Reshaping a nanobody against a DUF2129 domain-containing protein

The surface this nanobody covers combines strands, helices and loops, with hydrophobic patches lying beside charged side chains. It belongs to a DUF2129 domain-containing protein from Thermoplasmata. All structures and binding effects here are computed, and none is measured.

Target sequence: MVVKEIVGRHRYILFYTNEMGKNEIVRRIKKYGDSIKLAFYNGKYGIVKIPHKEKEQVIGFLRNVGIETIKTSGTIKKLKKLISSSLQA

Starting nanobody: QVQLQESGGGLVQPGGSLRLSCAASGSLSSYDYVGWYRQVPGKERELVATILSDGSTRFADSARGRFTISRGNAKNTVYLQMNNLKPEDTAVYYCWSLRIGGSLYDTWGQGTQVTVSS

A model of the two together, with the target as the first chain:
């Protein structure tokens, strides 16, 4: 774990695509540049890690390329918990 | 958990209009996202339009400028108004909703066919 001051502050964005392929997600994310990292994807919900300062810019971009953003968090664990609970449906 | 039922699909000529309705078995006012996806056979479902609980709307590029999304006077209805329809809009249209709580609860309708052909 790197210290936030050394690496910069990050945020996590939960997104929804309903069965978009992982390769297609990566292809669309790459159009933004290299600062979006795909941290999790299960075929319906996913999580990207992004620099804190780019949060609004990334949200707008993702929506423009057809990826619905749902929630942001400073921790990936909170978002993963939501995804795990939703798989029970 | 609401159940969703679409209606309003059918056959229309290019340039025509259709209004799709989504009726829920209960109130949609507590749902964070309600919207429409469409699917052409053999392709992935794609987002068309979404309306959020605060009334804000979002559209895929293919729909922007031609389609509008709105809530009905009843809290259990959402509409997709589709104008200037093109053959490329031919698809099964699905109503979709997502509630964010302690979990993520998504629900899909059964779909309604829209065919745009001369």

Numbering runs sequentially along each chain, not by an antibody scheme. Each mutant is built from and compared with the reference, the best design so far, beginning with the starting nanobody.

What does Ile100→Ser do in the nanobody's CDR3, where the isoleucine rests against target Ile70? Predicted binding is about unchanged, and the reference stays. Serine only grazes Ile70, while nanobody Thr50 gains contact with target Glu68, so this hydrophobic pairing seems dispensable here.

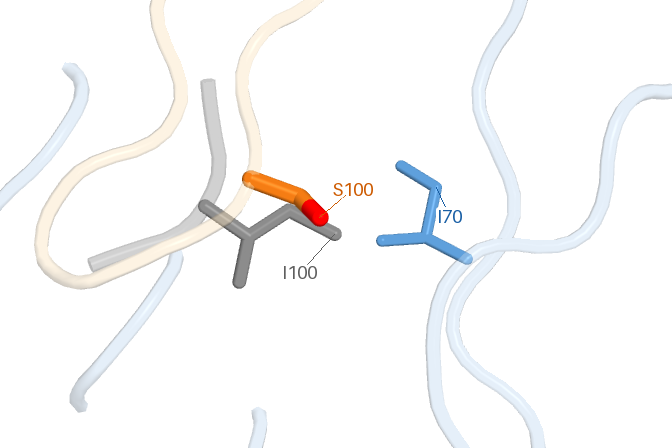
Ile100→Ser beside target Ile70, with the old side chain gray, the new one orange and target residues blue. Dashes in these pictures mark polar contacts in a single prediction; the discussion ignores those that don't recur across predictions.

How does Thr50→Ser fare in CDR2, where the threonine just brushes target Glu68? It ranks worse and is dropped. The mutant cannot be placed reliably on the target, so contacts offer no explanation.

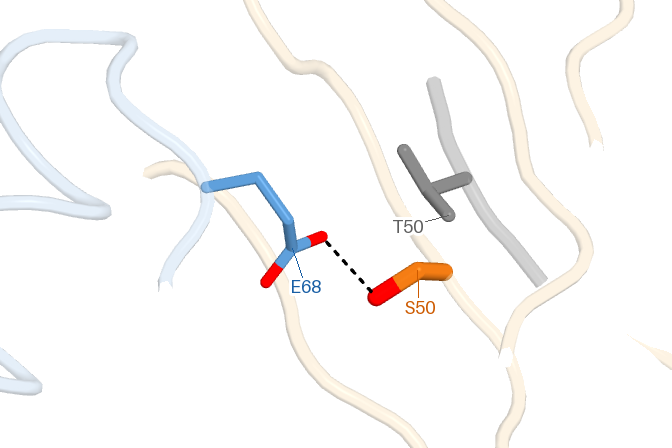
Thr50→Ser beside target Glu68.

What follows from Gly102→Arg, at a CDR3 position skimming target Leu82 and Ser85? The replacement is predicted to strengthen binding and enters the reference. Arginine touches those residues just as lightly, but nanobody Arg58 gains a hydrogen bond to the backbone of target Thr69. Any benefit may be indirect.

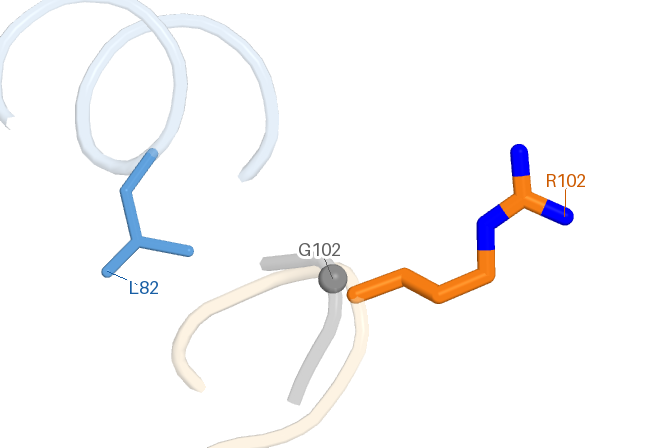
Gly102→Arg beside target Leu82.

Does Asp32→Asn matter in CDR1, where the aspartate has no lasting hold on the target? It ranks about level and is not kept. Asparagine makes no regular contact either, which probably explains why losing the charge matters little.

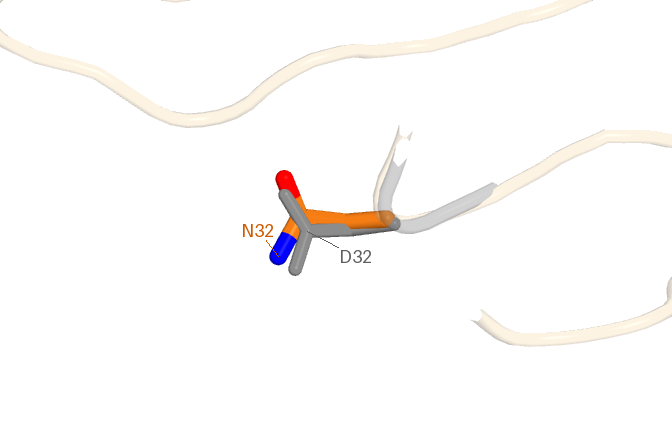
Asp32→Asn, with no target residue close enough to show.

What about Leu52→Lys, replacing a CDR2 leucine that stays clear of the target? This is a poorer predicted binder and is set aside. Lysine lands near target Arg63, where the two positive charges likely repel, and nanobody Arg58 loses its bond to the target Thr69 backbone.

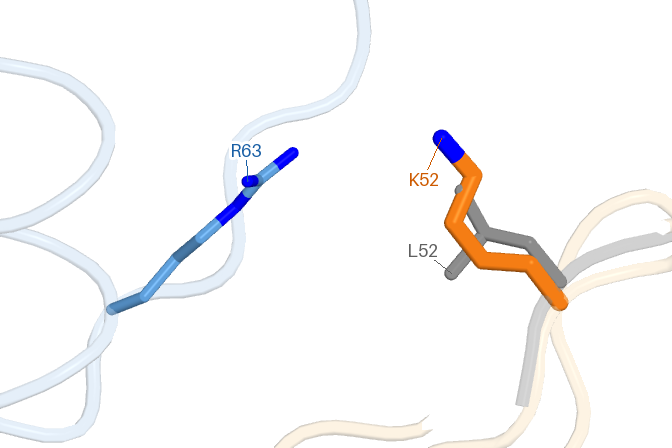
Leu52→Lys beside target Arg63.

In CDR1, Tyr33 lies against target Glu68 and Ile70 and hydrogen-bonds to the backbone of Thr69 and Ile70. What does Tyr33→His do? It ranks better and becomes the reference. Histidine gives up the backbone bonds but keeps the packing and hydrogen-bonds to Glu68. A compact ring that can donate to the carboxylate plausibly suits this spot.

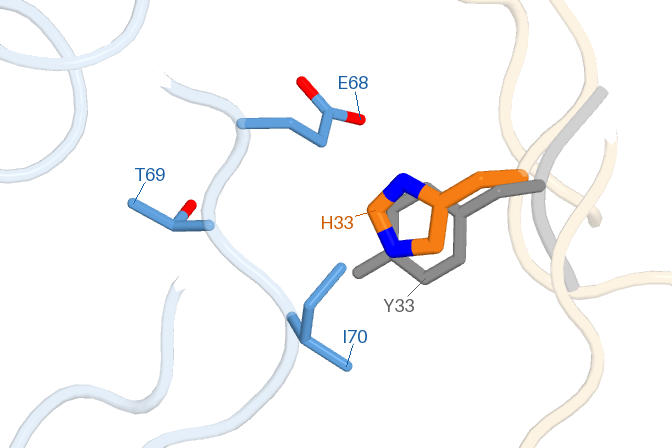
Tyr33→His with target Glu68, Thr69 and Ile70.

With His33 present and Leu52 grazing target Glu68, how does Leu52→Lys fare? It is predicted to weaken binding, so leucine stays. Lysine again sits near target Arg63, suggesting the same repulsion, and nanobody Asp61 loses a backbone bond with target Asn64.

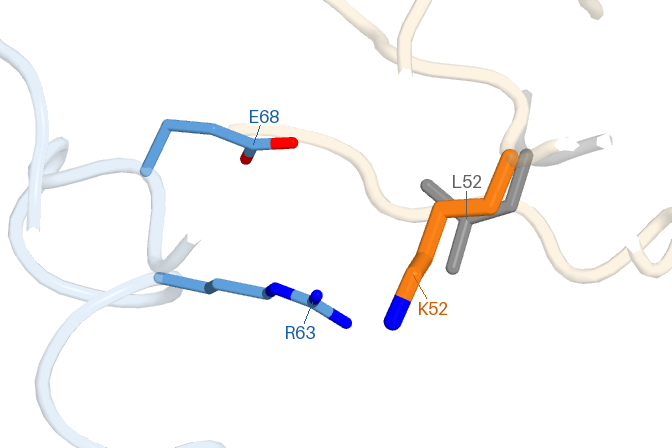
Leu52→Lys with target Arg63 and Glu68.

What comes of His33→Asn + Leu52→Lys + Ser56→Asp? The histidine engages target Glu68 and Ile70, the leucine brushes Glu68, and CDR2's Ser56 has no regular partner. The mutant ranks worse and is dropped. Asp56 forms a salt bridge with target Arg63 and Lys52 bonds to the target Thr69 backbone, but Asn33 retains only the Glu68 hydrogen bond. Lost packing may outweigh the gains, though no single replacement can be blamed yet.

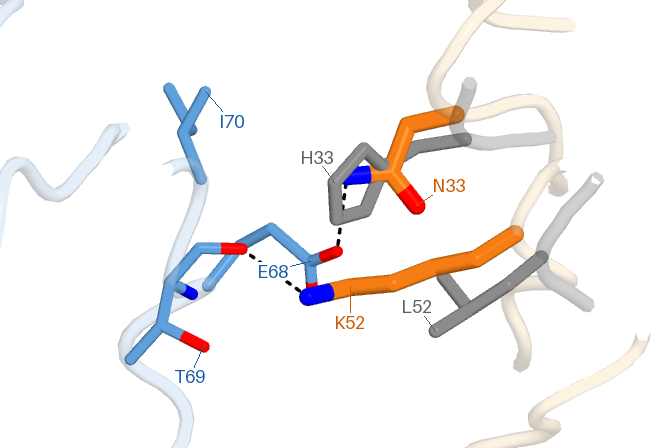
His33→Asn + Leu52→Lys with target Glu68, Thr69 and Ile70.

And His33→Asn alone, removing the ring that meets target Glu68 and Ile70? Predicted binding weakens, and histidine stays. Asparagine only skims target Glu68, Thr69 and Ile70, and nanobody Tyr37 loses contact with target Tyr16. In this setting, the smaller side chain apparently leaves the interface looser.

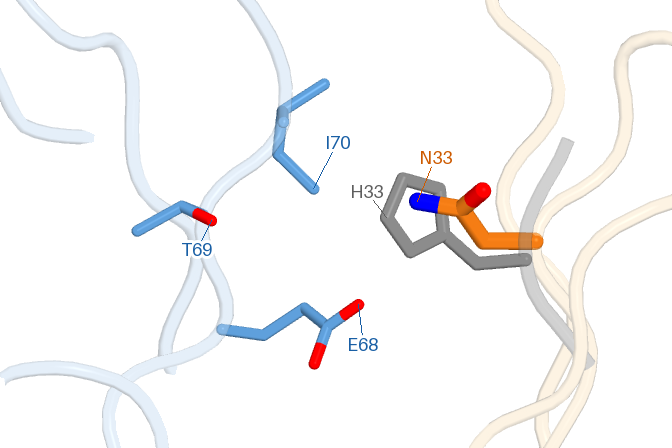
His33→Asn with target Glu68, Thr69 and Ile70.

CDR2's Arg58 forms a salt bridge with target Glu68, hydrogen-bonds to Thr69 and lies against the like-charged Arg63. What does Arg58→Tyr do? The ranking hardly moves, and the reference stands. Tyrosine keeps only the packing against Arg63, so relief from repulsion may offset the lost polar bonds.

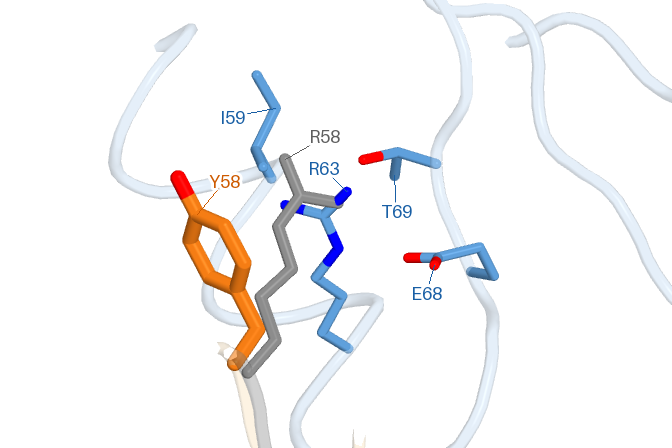
Arg58→Tyr with target Ile59, Arg63, Glu68 and Thr69.

How does CDR3 take Leu98→Gly + Ile100→Val + Asp106→Phe? Leu98 contacts target Tyr16 and Ile70, Ile100 contacts Ile70, and Asp106 bonds to Tyr16 and pairs with target Lys44. The result is a poorer predicted binder and is not kept. Phe106 nestles against target Tyr16, Tyr45 and Ile70, but Gly98 loses touch and Val100 scarcely reaches Ile70. The new ring probably cannot repay the combined loss of packing and polar bonds.

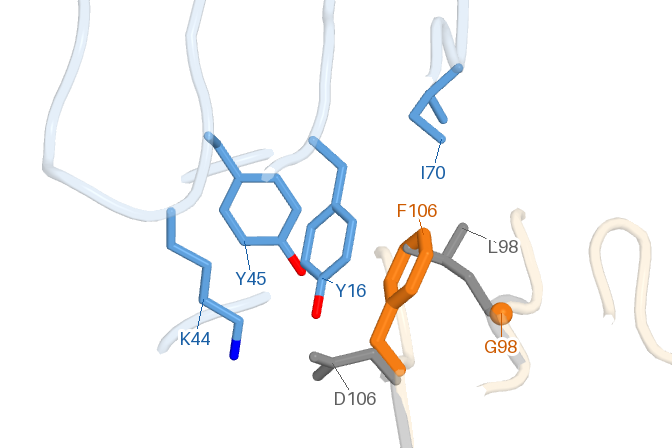
Asp106→Phe + Leu98→Gly with target Tyr16, Lys44, Tyr45 and Ile70.

What happens with Leu52→Lys + Ser56→Asp + Thr57→Asp, in a CDR2 stretch whose only contact is the leucine's light touch on target Glu68? The mutant ranks better, and all three are carried forward. Lys52 lies against target Arg63, Asp56 forms a salt bridge and a backbone hydrogen bond with that arginine, and Asp57 brushes it. Nanobody Thr50 also bonds to it. The two acids may make the neighboring positive charges tolerable.

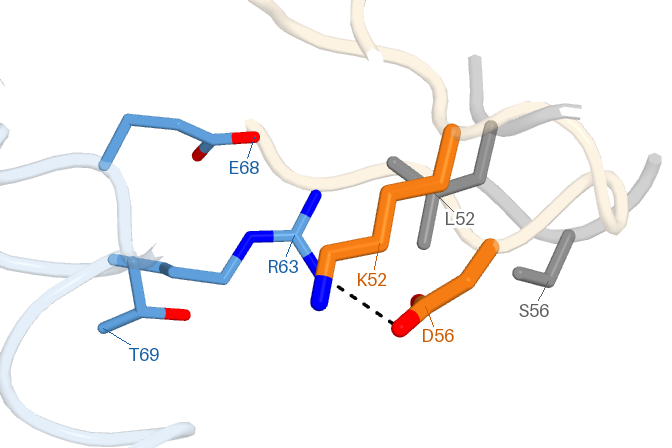
Leu52→Lys + Ser56→Asp with target Arg63, Glu68 and Thr69.

What does the reversal Lys52→Leu do, given that the lysine presses against target Arg63? It is predicted to weaken binding, so lysine remains. Leucine merely grazes target Glu68, and both Asp56's salt bridge and Thr50's hydrogen bond to Arg63 disappear. Lysine, unfavorable on its own earlier, seems to help organize the loop once the aspartates are present.

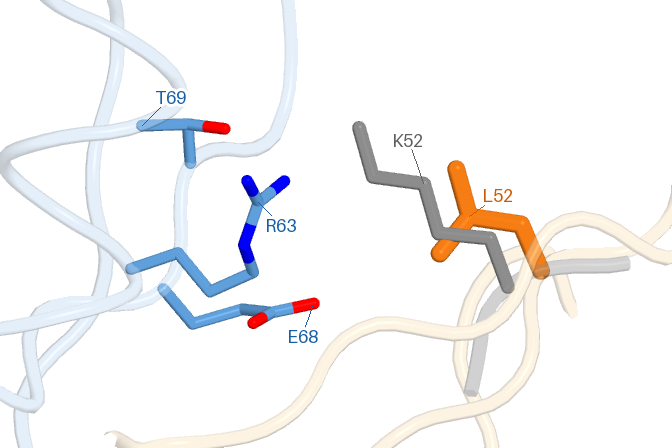
Lys52→Leu with target Arg63, Glu68 and Thr69.

CDR2's Phe59 makes only glancing contact with target Asn64. What is the effect of Phe59→Ala? It ranks far better and becomes the reference. Alanine touches Asn64 just as lightly, but nanobody Tyr37 and Leu47 regain target Tyr16 and Glu68 respectively, and Lys52 bonds to the target Thr69 backbone. Removing bulk may let the nanobody settle better, though local contacts do not explain so large a gain.

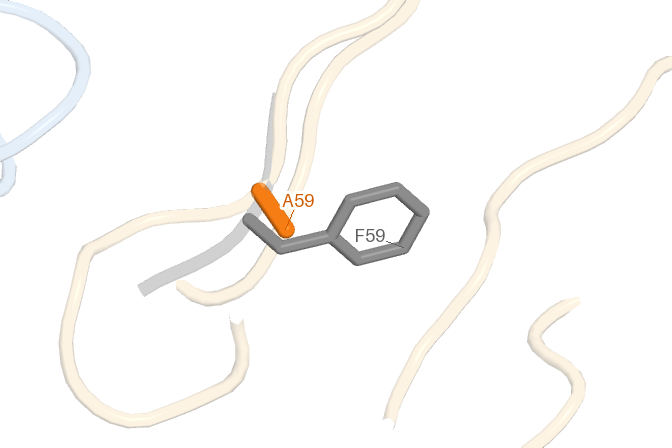
Phe59→Ala, with no target residue close enough to show.

How does His33→Asn + Lys52→Thr + Ser103→Arg fare? His33 engages target Glu68 and Ile70, Lys52 meets Arg63 and bonds to Thr69, and CDR3's Ser103 touches target Ser86 and bonds to the Ser85 backbone. This is a far poorer predicted binder and is discarded. Asn33 bonds only to the Ile70 backbone, Thr52 loses contact, and Arg103 lies against target Ser85 and Ala89 without the hydrogen bond. Disturbing three sites together likely accounts for the drop.

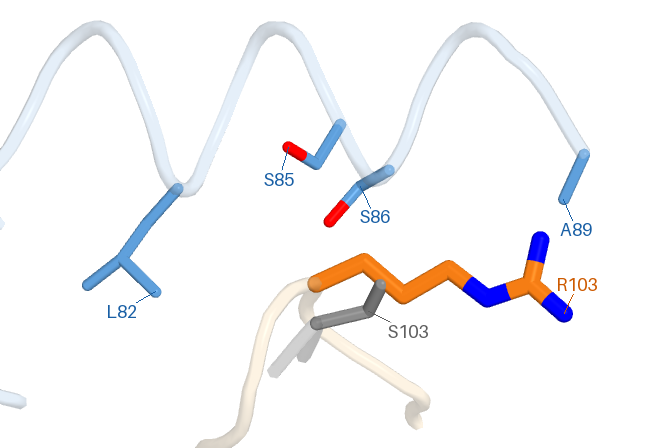
Ser103→Arg with target Leu82, Ser85, Ser86 and Ala89.

What of Gly101→Val + Arg102→Pro + Asp106→Ser in CDR3? The first two residues skim target Leu82, the arginine also Ser85, while Asp106 bonds to target Tyr16 and Lys44. Predicted binding stays about the same, as does the reference. Val101 and Pro102 sit clear of the target, while Ser106 touches Tyr16 and hydrogen-bonds to Lys44. New contacts from nanobody Leu104 and Tyr105 to target Leu87 may compensate for the missing salt bridge.

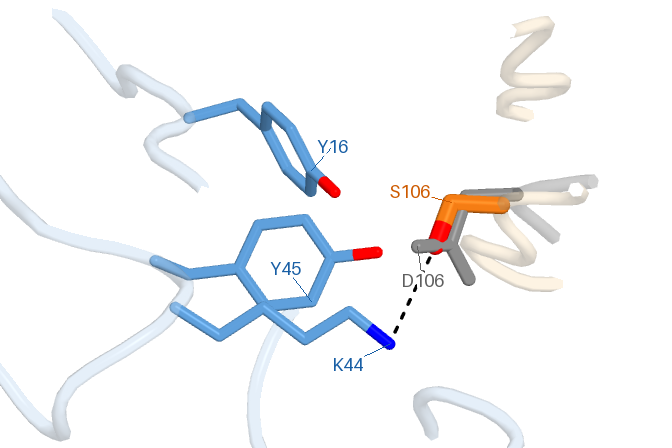
Asp106→Ser with target Tyr16, Lys44 and Tyr45.

What results from Thr50→His + Asp56→Glu + Leu104→Met? Thr50 bonds to target Arg63 and Glu68, Asp56 pairs with Arg63, and CDR3's Leu104 sits among target Leu14, Tyr45 and Leu82. The mutant ranks far worse and is dropped. Met104 keeps that patch and adds to it, but His50 holds only Glu68, Glu56 loses contact, and nanobody Lys52 releases Arg63 and Thr69. The unraveling of the CDR2 network is the likeliest cause, although the replacements are not separated.

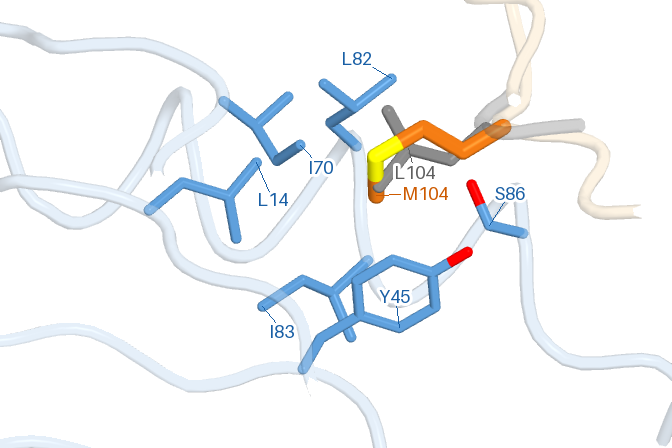
Leu104→Met with target Leu14, Tyr45, Ile70, Leu82, Ile83 and Ser86.

What does Asp32→Asn + His33→Asn + Arg58→Gly do? Asp32 has no regular partner, His33 engages target Glu68 and Ile70, and Arg58 now lies against target Gly60 and Arg63 and bonds to Asn64. The combination is predicted to strengthen binding and is kept. Asn32 bonds to the Ile70 backbone, and Asn33 to Glu68 and the Thr69 backbone. Gly58 only brushes Arg63, which gains contacts with nanobody Leu47 and Asp57. Removing the arginine may make room for this arrangement, but none of the three earns the credit alone.

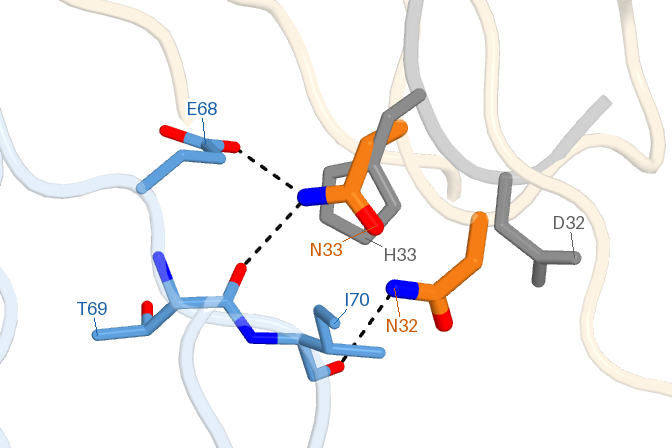
His33→Asn + Asp32→Asn with target Glu68, Thr69 and Ile70.

That mutant is the best overall and ranks far better than the start, with a confidently modelled interface. It carries Asp32→Asn + Tyr33→Asn + Leu52→Lys + Ser56→Asp + Thr57→Asp + Arg58→Gly + Phe59→Ala + Gly102→Arg.

Final nanobody: QVQLQESGGGLVQPGGSLRLSCAASGSLSSYNNVGWYRQVPGKERELVATIKSDGDDGAADSARGRFTISRGNAKNTVYLQMNNLKPEDTAVYYCWSLRIGRSLYDTWGQGTQVTVSS

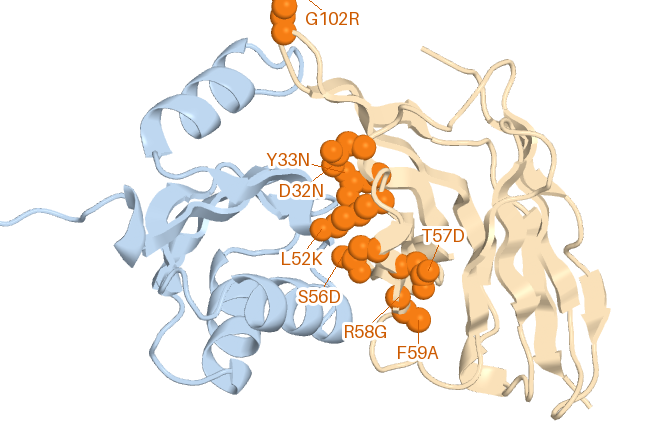
The final complex, with the target pale blue, the nanobody pale orange and side chains that differ from the start as orange spheres.

For this target, the predictions favor hydrophobic cover beside a closely fitted polar network. Nanobody Tyr37, Trp96, Leu98 and Trp108 supply large side chains around target Tyr16, and Leu104 covers target Leu14, Tyr45 and Leu82. A small polar residue at nanobody position 106 reaches target Lys44, while positions 100 to 102 appear more forgiving.

Target Arg63 and the strand from Glu68 to Ile70 are best served by the nanobody's Thr50, Lys52 together with Asp56 and Asp57, and small residues at 58 and 59. Position 33 favors a hydrogen-bond donor for Glu68: histidine, or asparagine in the final setting with Asn32 and Gly58. The predictions argue against lysine at 52 without its acidic neighbors, removing it once they are present, replacing Thr50, and stripping several CDR3 contacts at once.